Scientist: The target is the bacterial ATP-dependent Clp protease adapter protein ClpS: MSDPTTRDDATGVRTQTRTERRLKRPRMFKVLLHNDDYTTMEFVVYILQGVFHRNETDAMQIMLHVHKHGIGVAGVYTRDVAETRIQQVEALARSHEFPLRCSMEEA

The starting minibinder is: SSLIERFERQFARYLIEQGFTPEEAAEIVRRGSDAMSPADRAEFQRQLEQFPADVPLFLKILLFLKFLKV

Computed backbone of the complex, before any changes:
Amino acid sequence: MSDPTTRDDATGVRTQTRTERRLKRPRMFKVLLHNDDYTTMEFVVYILQGVFHRNETDAMQIMLHVHKHGIGVAGVYTRDVAETRIQQVEALARSHEFPLRCSMEEA
Amino acid sequence: SSLIERFERQFARYLIEQGFTPEEAAEIVRRGSDAMSPADRAEFQRQLEQFPADVPLFLKILLFLKFLKV
Repeated sequence: MSDPTTRDDATGVRTQTRTERRLKRPRMFKVLLHNDDYTTMEFVVYILQGVFHRNETDAMQIMLHVHKHGIGVAGVYTRDVAETRIQQVEALARSHEFPLRCSMEEA
Repeated sequence: SSLIERFERQFARYLIEQGFTPEEAAEIVRRGSDAMSPADRAEFQRQLEQFPADVPLFLKILLFLKFLKV
């Protein structure tokens, strides 16, 4: 006898069907880096490798794109992950006294 | 030195491959090198000399960027 105990009547919130979860893709968000005149190019590479886990080639390419065009995509993530990465960037930038801006927008 | 000059040509070529015009690439390389004091240039050359011959260009660029002030 399996005991599907439950439909948890403590919260209706847990009642989504397993099938619906398997068919949906989560909303994805671009995390954007913004160029400025004070953040060093080396620090941007450091961030792209350390926070966004970009390999050497991609980190350099993204840094140069941000430098040339004023803005660039550091990565694409679910909402919660994107928010976490932004918080990590802001904490690191401020601890190094850089004004680097990081934002997100739906992909 | 010829080692720094070789790096500068490699970096300019890399920048062109990344979509910079030849003029933009040359200016980035020149401004970066001109920002180095004689002591910084000597240290940059010393560290370039320590790399093996087949070191990836990325590591040379990253080293150069450490001396660049913006």

Colleague: All the structures and binding effects here are computed predictions, not laboratory measurements.

Scientist: Evaluate the binder mutations Glu24Arg/Leu59Ser: better, worse, or equivalent?

Colleague: Predicted worse, so the starting design remains the baseline. Glu24's salt bridge to target Lys68 gives way to an arginine grazing target His67, and position 59 loses a faint contact with target Glu56. Positive charge near that lysine may be unfavourable, though either mutation could be responsible.

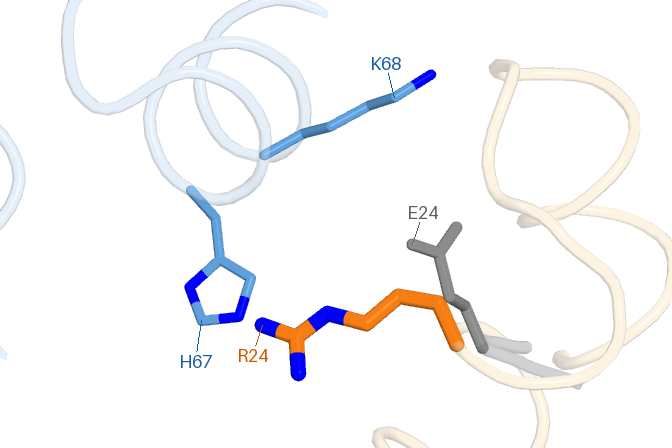
Glu24Arg, with the old side chain gray, the new one orange, and target His67 and Lys68 blue. Here and below, any dashes link polar atoms that lie close in one sampled model; the text counts only contacts that most of the models share.

Scientist: Sort Ser1Met/Tyr14Leu: stronger binder, weaker binder, or no change?

Colleague: Weaker, as modelled. Position 1 has no lasting contact either way. Tyr14 rests against target Met60 and Leu64, and leucine loses both, perhaps because it lacks the ring's reach.

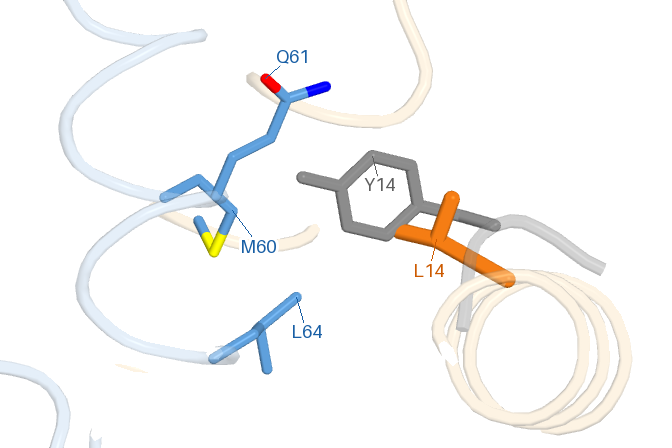
Tyr14Leu with target Met60, Gln61 and Leu64.

Scientist: Where does Phe20Leu/Val55Pro land relative to the baseline?

Colleague: Far below it, with no reliable predicted pose. The binder's loop residue Phe20 originally covers target Leu64, His67 and Lys68, while Val55 makes no stable contact. Leucine may cover less, or proline may distort its own loop.

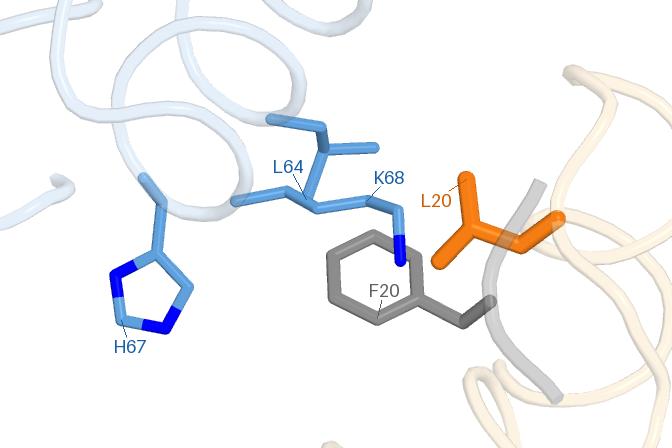
Phe20Leu with target Leu64, His67 and Lys68.

Scientist: Is Gln18Val/Leu62Ala neutral for binding?

Colleague: No, it's predicted to be very detrimental, leaving the binder's placement uncertain. In the baseline, Gln18 on helix 1 meets target Leu64, and Leu62 on helix 4 meets target Val45. Shortening both plausibly removes packing from both helices.

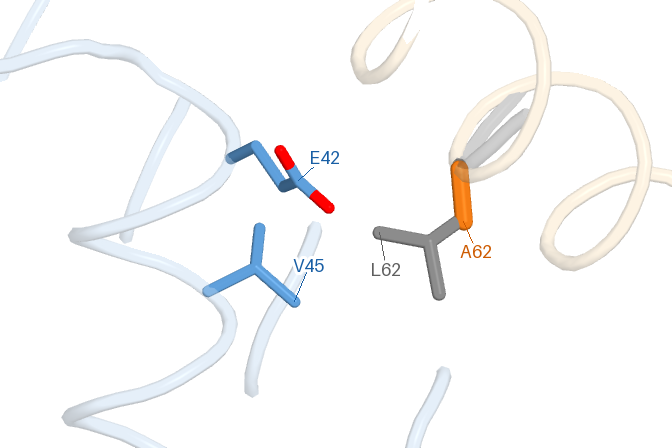
Leu62Ala, overlaid on the baseline pose, with target Glu42 and Val45.

Scientist: How does Tyr14Leu/Gln18Ser bind compared with the baseline?

Colleague: More weakly, by prediction. Both positions lose target Leu64, and position 14 also loses target Met60. Leu14 only brushes target Gln61, and Ser18's hydrogen bond to that glutamine apparently can't replace the hydrophobic packing.

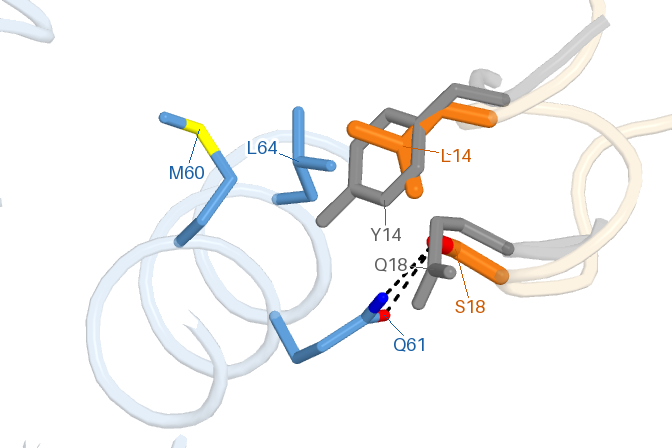
Tyr14Leu/Gln18Ser with target Met60, Gln61 and Leu64.

Scientist: Does binding rise after Phe20Ile/Lys69Asn?

Colleague: No, predicted binding falls steeply. The design replaces the ring lying on target Leu64, His67 and Lys68, along with a lysine that skims target Thr40. No dependable pose emerges, so the cause is unclear.

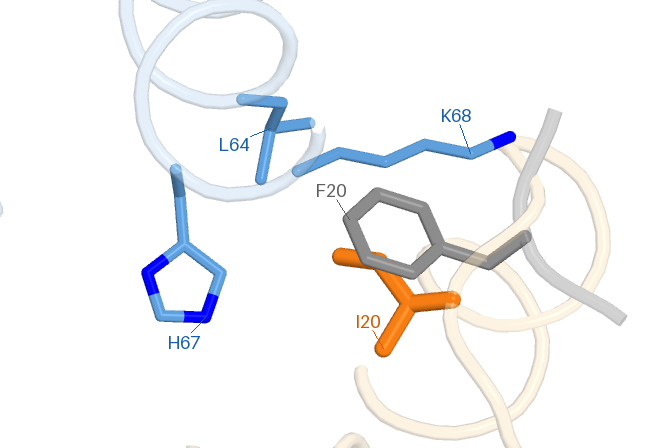
Phe20Ile with target Leu64, His67 and Lys68.

Scientist: Is Phe58Trp/Lys66Met better, worse, or equivalent?

Colleague: Much worse in the prediction, with no convincing complex. On binder helix 4, Phe58 fits against target Val45, Glu56 and Met60, and Lys66 lies against target Glu42. Tryptophan may be too bulky, and methionine removes a positive charge beside an acidic residue.

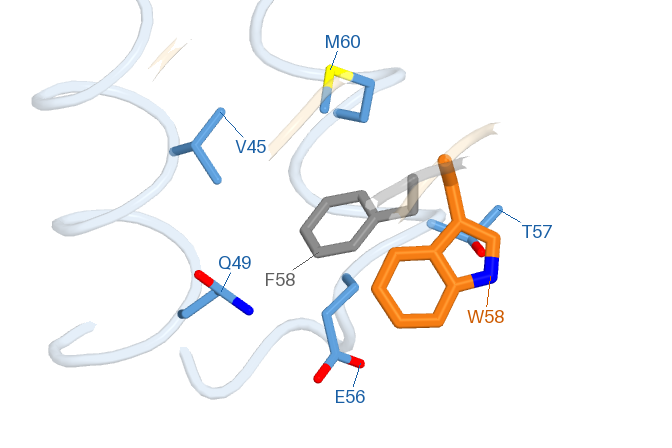
Phe58Trp with target Val45, Glu56 and Met60.

Scientist: Which bin takes Tyr14Lys/Leu65Met: stronger, weaker, or no change?

Colleague: Far weaker, as computed, and the pose is unresolved. Tyr14 normally covers target Met60 and Leu64, while Leu65 sits among target Met41, Glu42 and Met60. Lysine brings charge to a greasy patch, and flexible methionine may fit less snugly than leucine.

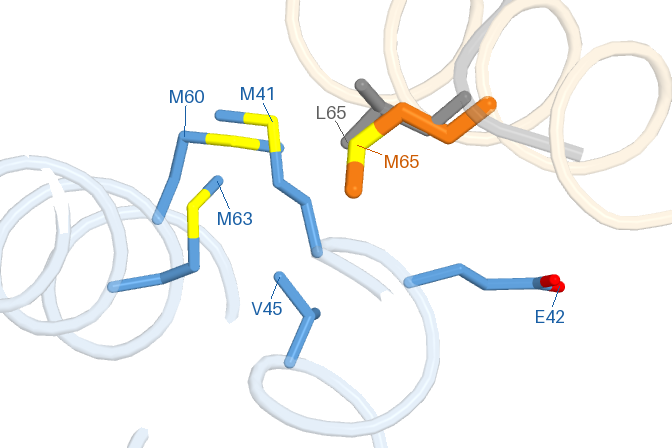
Leu65Met, overlaid on the baseline pose, with target Met41, Glu42 and Met60.

Scientist: Where does Gln18Met/Ile61Val stand against the baseline?

Colleague: Below it in predicted binding. Position 18 shifts from target Leu64 to Gln61. Position 61 of the binder keeps its contact with target Met60, though the smaller valine may fill the space less well. The contacts don't settle which mutation matters.

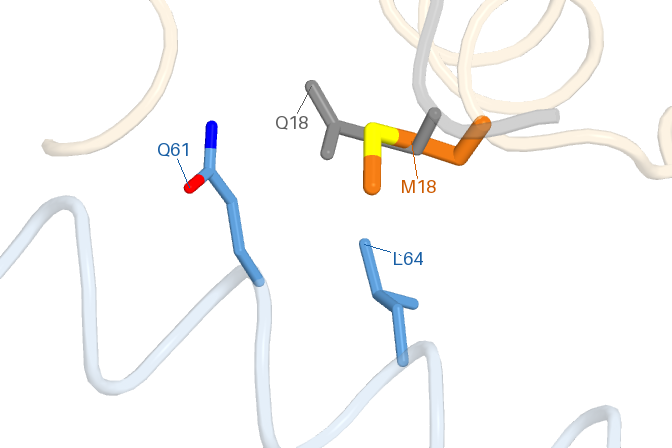
Gln18Met with target Gln61 and Leu64.

Scientist: Is Glu24Asp/Asp34Glu a neutral change?

Colleague: No, it's predicted to be highly beneficial, and it becomes the baseline. Neither new helix 2 residue holds onto the target, and both Glu24's salt bridge and Phe20's contact with target Lys68 disappear. Elsewhere, binder Leu65 and Leu68 gain backbone-to-backbone hydrogen bonds with target Glu42 and Met41, respectively, and Leu65 reaches target Met63. The binder may seat better, but the contacts don't explain how these mutations cause that.

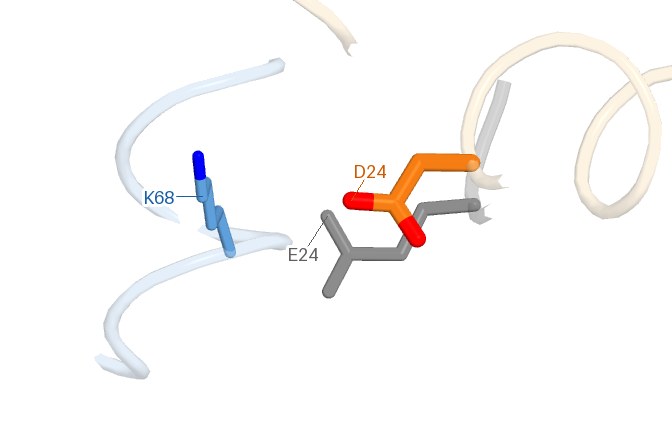
Glu24Asp with target Lys68.

Scientist: Describe how Leu65Tyr/Val70Gln binds compared with this baseline.

Colleague: It's expected to bind far more weakly, with no trustworthy pose. In the baseline, the binder's terminal Val70 nestles among target Asn35, Thr39, Val44, Val66 and His67, its backbone hydrogen-bonding to Thr39 and His67. Glutamine may be too long and polar there, and tyrosine may crowd the target methionines around Leu65.

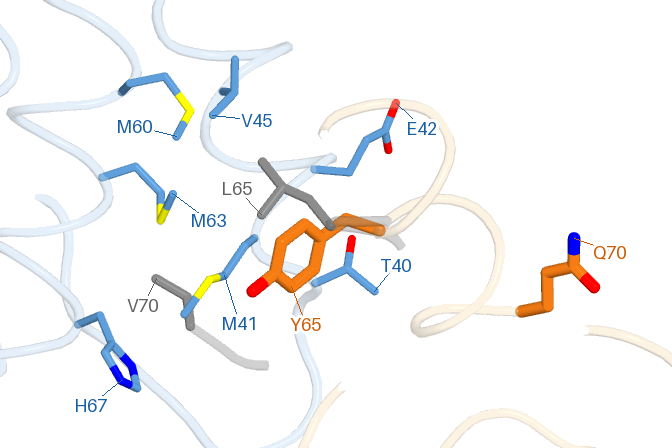
Leu65Tyr/Val70Gln, overlaid on the baseline pose, with target Met41, Met60, Met63 and His67.

Scientist: Does Leu65Ile/Leu68Phe raise binding?

Colleague: No, modelled binding drops sharply. Ile65 keeps target Met41 and Glu42 but loses Met60 and Met63, while Phe68 still touches Met41. Both positions lose their backbone hydrogen bonds. Binder Lys69 also leaves target Asp37 and Tyr38, and Val70 leaves target Asn35. New contacts from Phe20 to target Lys68 and Leu62 to target Met60 apparently can't offset a loosened tail.

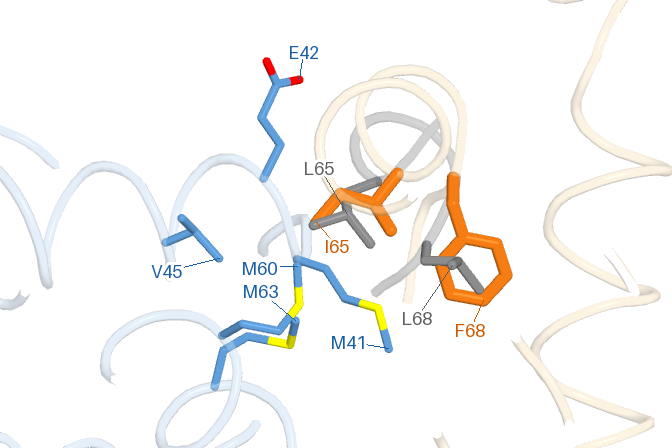
Leu65Ile/Leu68Phe with target Met41, Glu42, Met60 and Met63.

Scientist: Evaluate Phe20Val/Val70Ser: better, worse, or equivalent?

Colleague: Predicted much worse, and the binder can't be placed with confidence. Valine offers target Leu64 less surface than Phe20 does, while serine puts a small polar group where Val70 meets target Val44 and Val66. Either could cost hydrophobic packing.

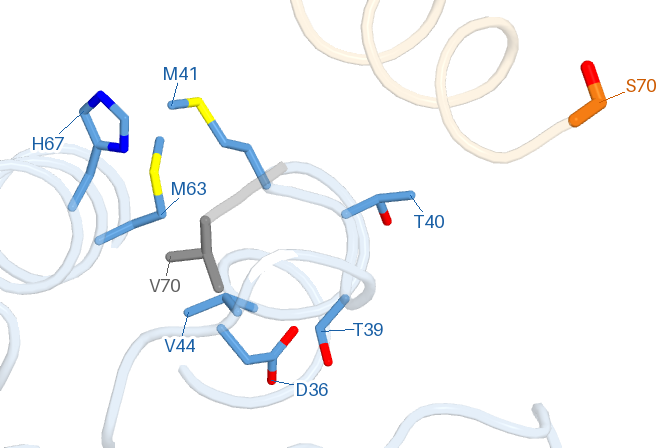
Val70Ser, overlaid on the baseline pose, with target Thr39, Val44 and His67.

Scientist: Sort Gln18Met/Ser37Thr: stronger, weaker, or no change?

Colleague: Stronger by prediction, so both mutations join the baseline. Gln18 was hydrogen-bonding to target Gln61. Met18 lies across target Thr57, Met60 and Gln61, and bonds to Gln61 through its backbone. Binder Ile28 also gains target Leu64, while position 37 makes no steady contact. Methionine's broader packing probably helps, but it fared worse alongside Ile61Val on the earlier baseline, so context seems to matter.

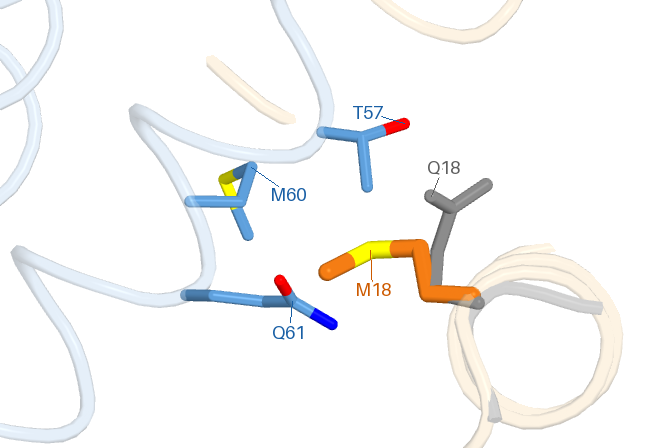
Gln18Met with target Thr57, Met60 and Gln61, the earlier binder overlaid on the variant's pose.

Scientist: Where does Phe11Ile/Val70Pro land relative to that baseline?

Colleague: Far below it, without a credible modelled pose. Phe11's ring had rested on target Met60, and Val70 had paired its backbone with target Thr39. Proline has no amide hydrogen and restricts the backbone, so it may disrupt that pairing, though losing the ring could also matter.

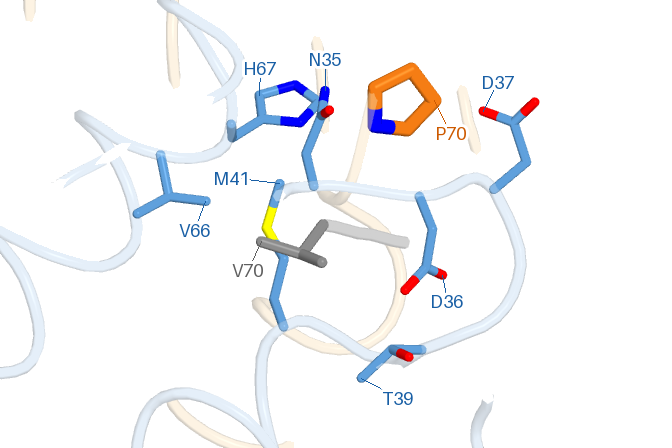
Val70Pro, overlaid on the baseline pose, with target Asn35, Thr39, Val66 and His67.

Scientist: Is Met18Thr/Phe20Ile neutral?

Colleague: Yes, roughly neutral as predicted, and the baseline stays. Thr18 loses target Met60 but still touches Thr57 and hydrogen-bonds to Gln61. Position 20 moves from target Leu64 to Gln61. Its ring therefore seems dispensable here, despite the earlier result for Phe20Ile/Lys69Asn.

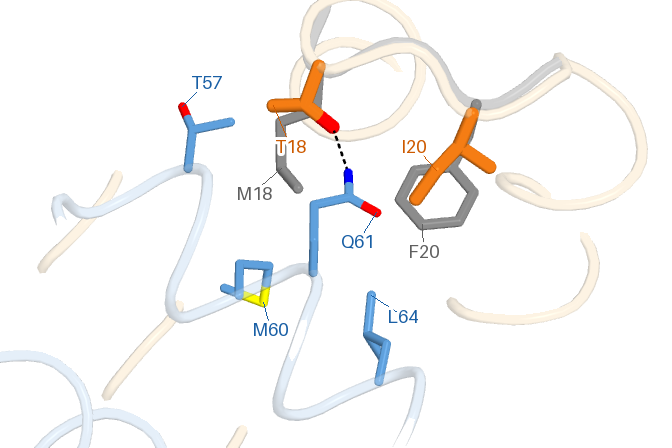
Met18Thr/Phe20Ile with target Thr57, Met60, Gln61 and Leu64.

Scientist: How does Tyr14His/Leu65Thr bind by comparison?

Colleague: More weakly, in the model. Binder positions 11, 14 and 65 all lose target Met60, and 65 also loses Met63. Thr65 keeps the backbone bond to target Glu42 and adds another hydrogen bond there, but these more polar residues seem to cover the methionines poorly.

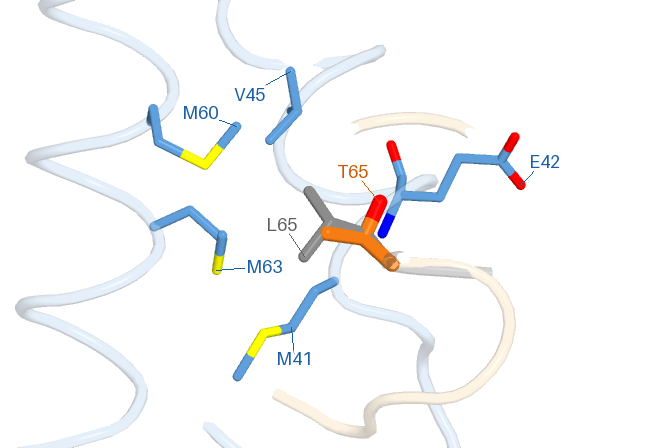
Leu65Thr with target Met41, Glu42, Met60 and Met63.

Scientist: Does binding rise after Tyr14Phe/Lys66Arg?

Colleague: No, predicted binding stays about flat, so neither mutation is kept. Phe14 retains target Met60, suggesting that tyrosine's hydroxyl is unnecessary. Arg66 adds a salt bridge to its contact with target Glu42, and binder Phe58 picks up target Val45, without a clear net gain.

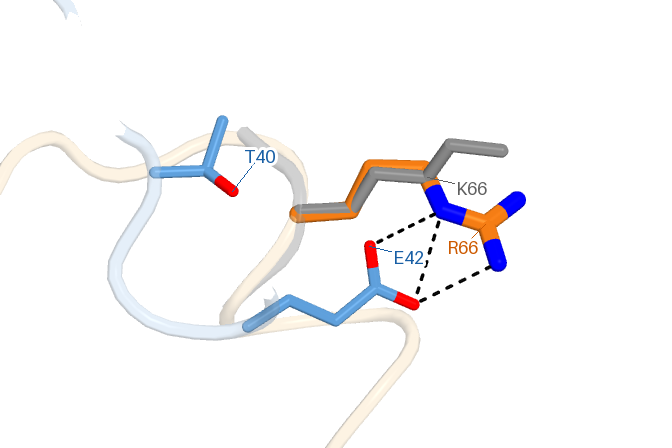
Lys66Arg with target Thr40 and Glu42.

Scientist: Which design is best overall?

Colleague: Glu24Asp/Asp34Glu/Gln18Met/Ser37Thr, predicted to bind far better than the start, with a confidently modelled interface: SSLIERFERQFARYLIEMGFTPEDAAEIVRRGSEAMTPADRAEFQRQLEQFPADVPLFLKILLFLKFLKV

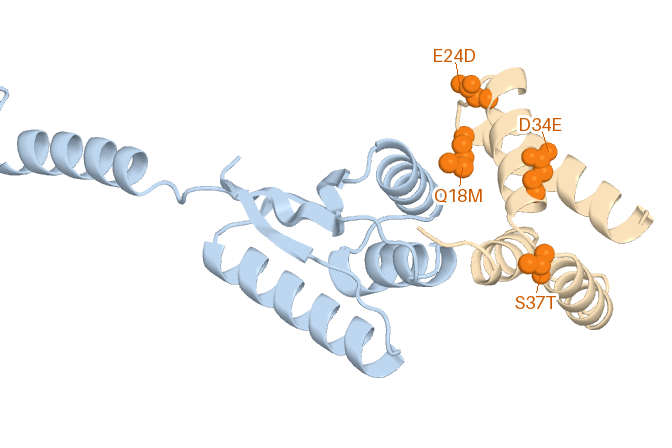
The final complex, with the target pale blue, the binder pale orange, and side chains that differ from the start as orange spheres.

Scientist: What does this target want from a binder?

Colleague: The predictions favor hydrophobic cover over target Met60, supplied by binder Phe11, Tyr14, Met18, Phe58, Ile61 and Leu65. Around it, Phe20 and Ile28 cover target Leu64, and Leu62 covers target Val45. They also favor a closely seated tail, with backbone hydrogen bonds from binder positions 65, 68, 69 and 70, leucine at 65 reaching the target's methionines, and a compact, nonpolar valine at 70.

Position 14 appears to accept tyrosine or phenylalanine, and 66 lysine or arginine, while preferences at 18 and 20 depend on context. The salt bridge to target Lys68 looks expendable. The predictions discourage replacing Leu65 or Val70, enlarging Phe58, shrinking Ile61 or Leu62, and trading hydrophobic cover for polar contacts. Since the mutations come in pairs, each single-position preference remains an inference.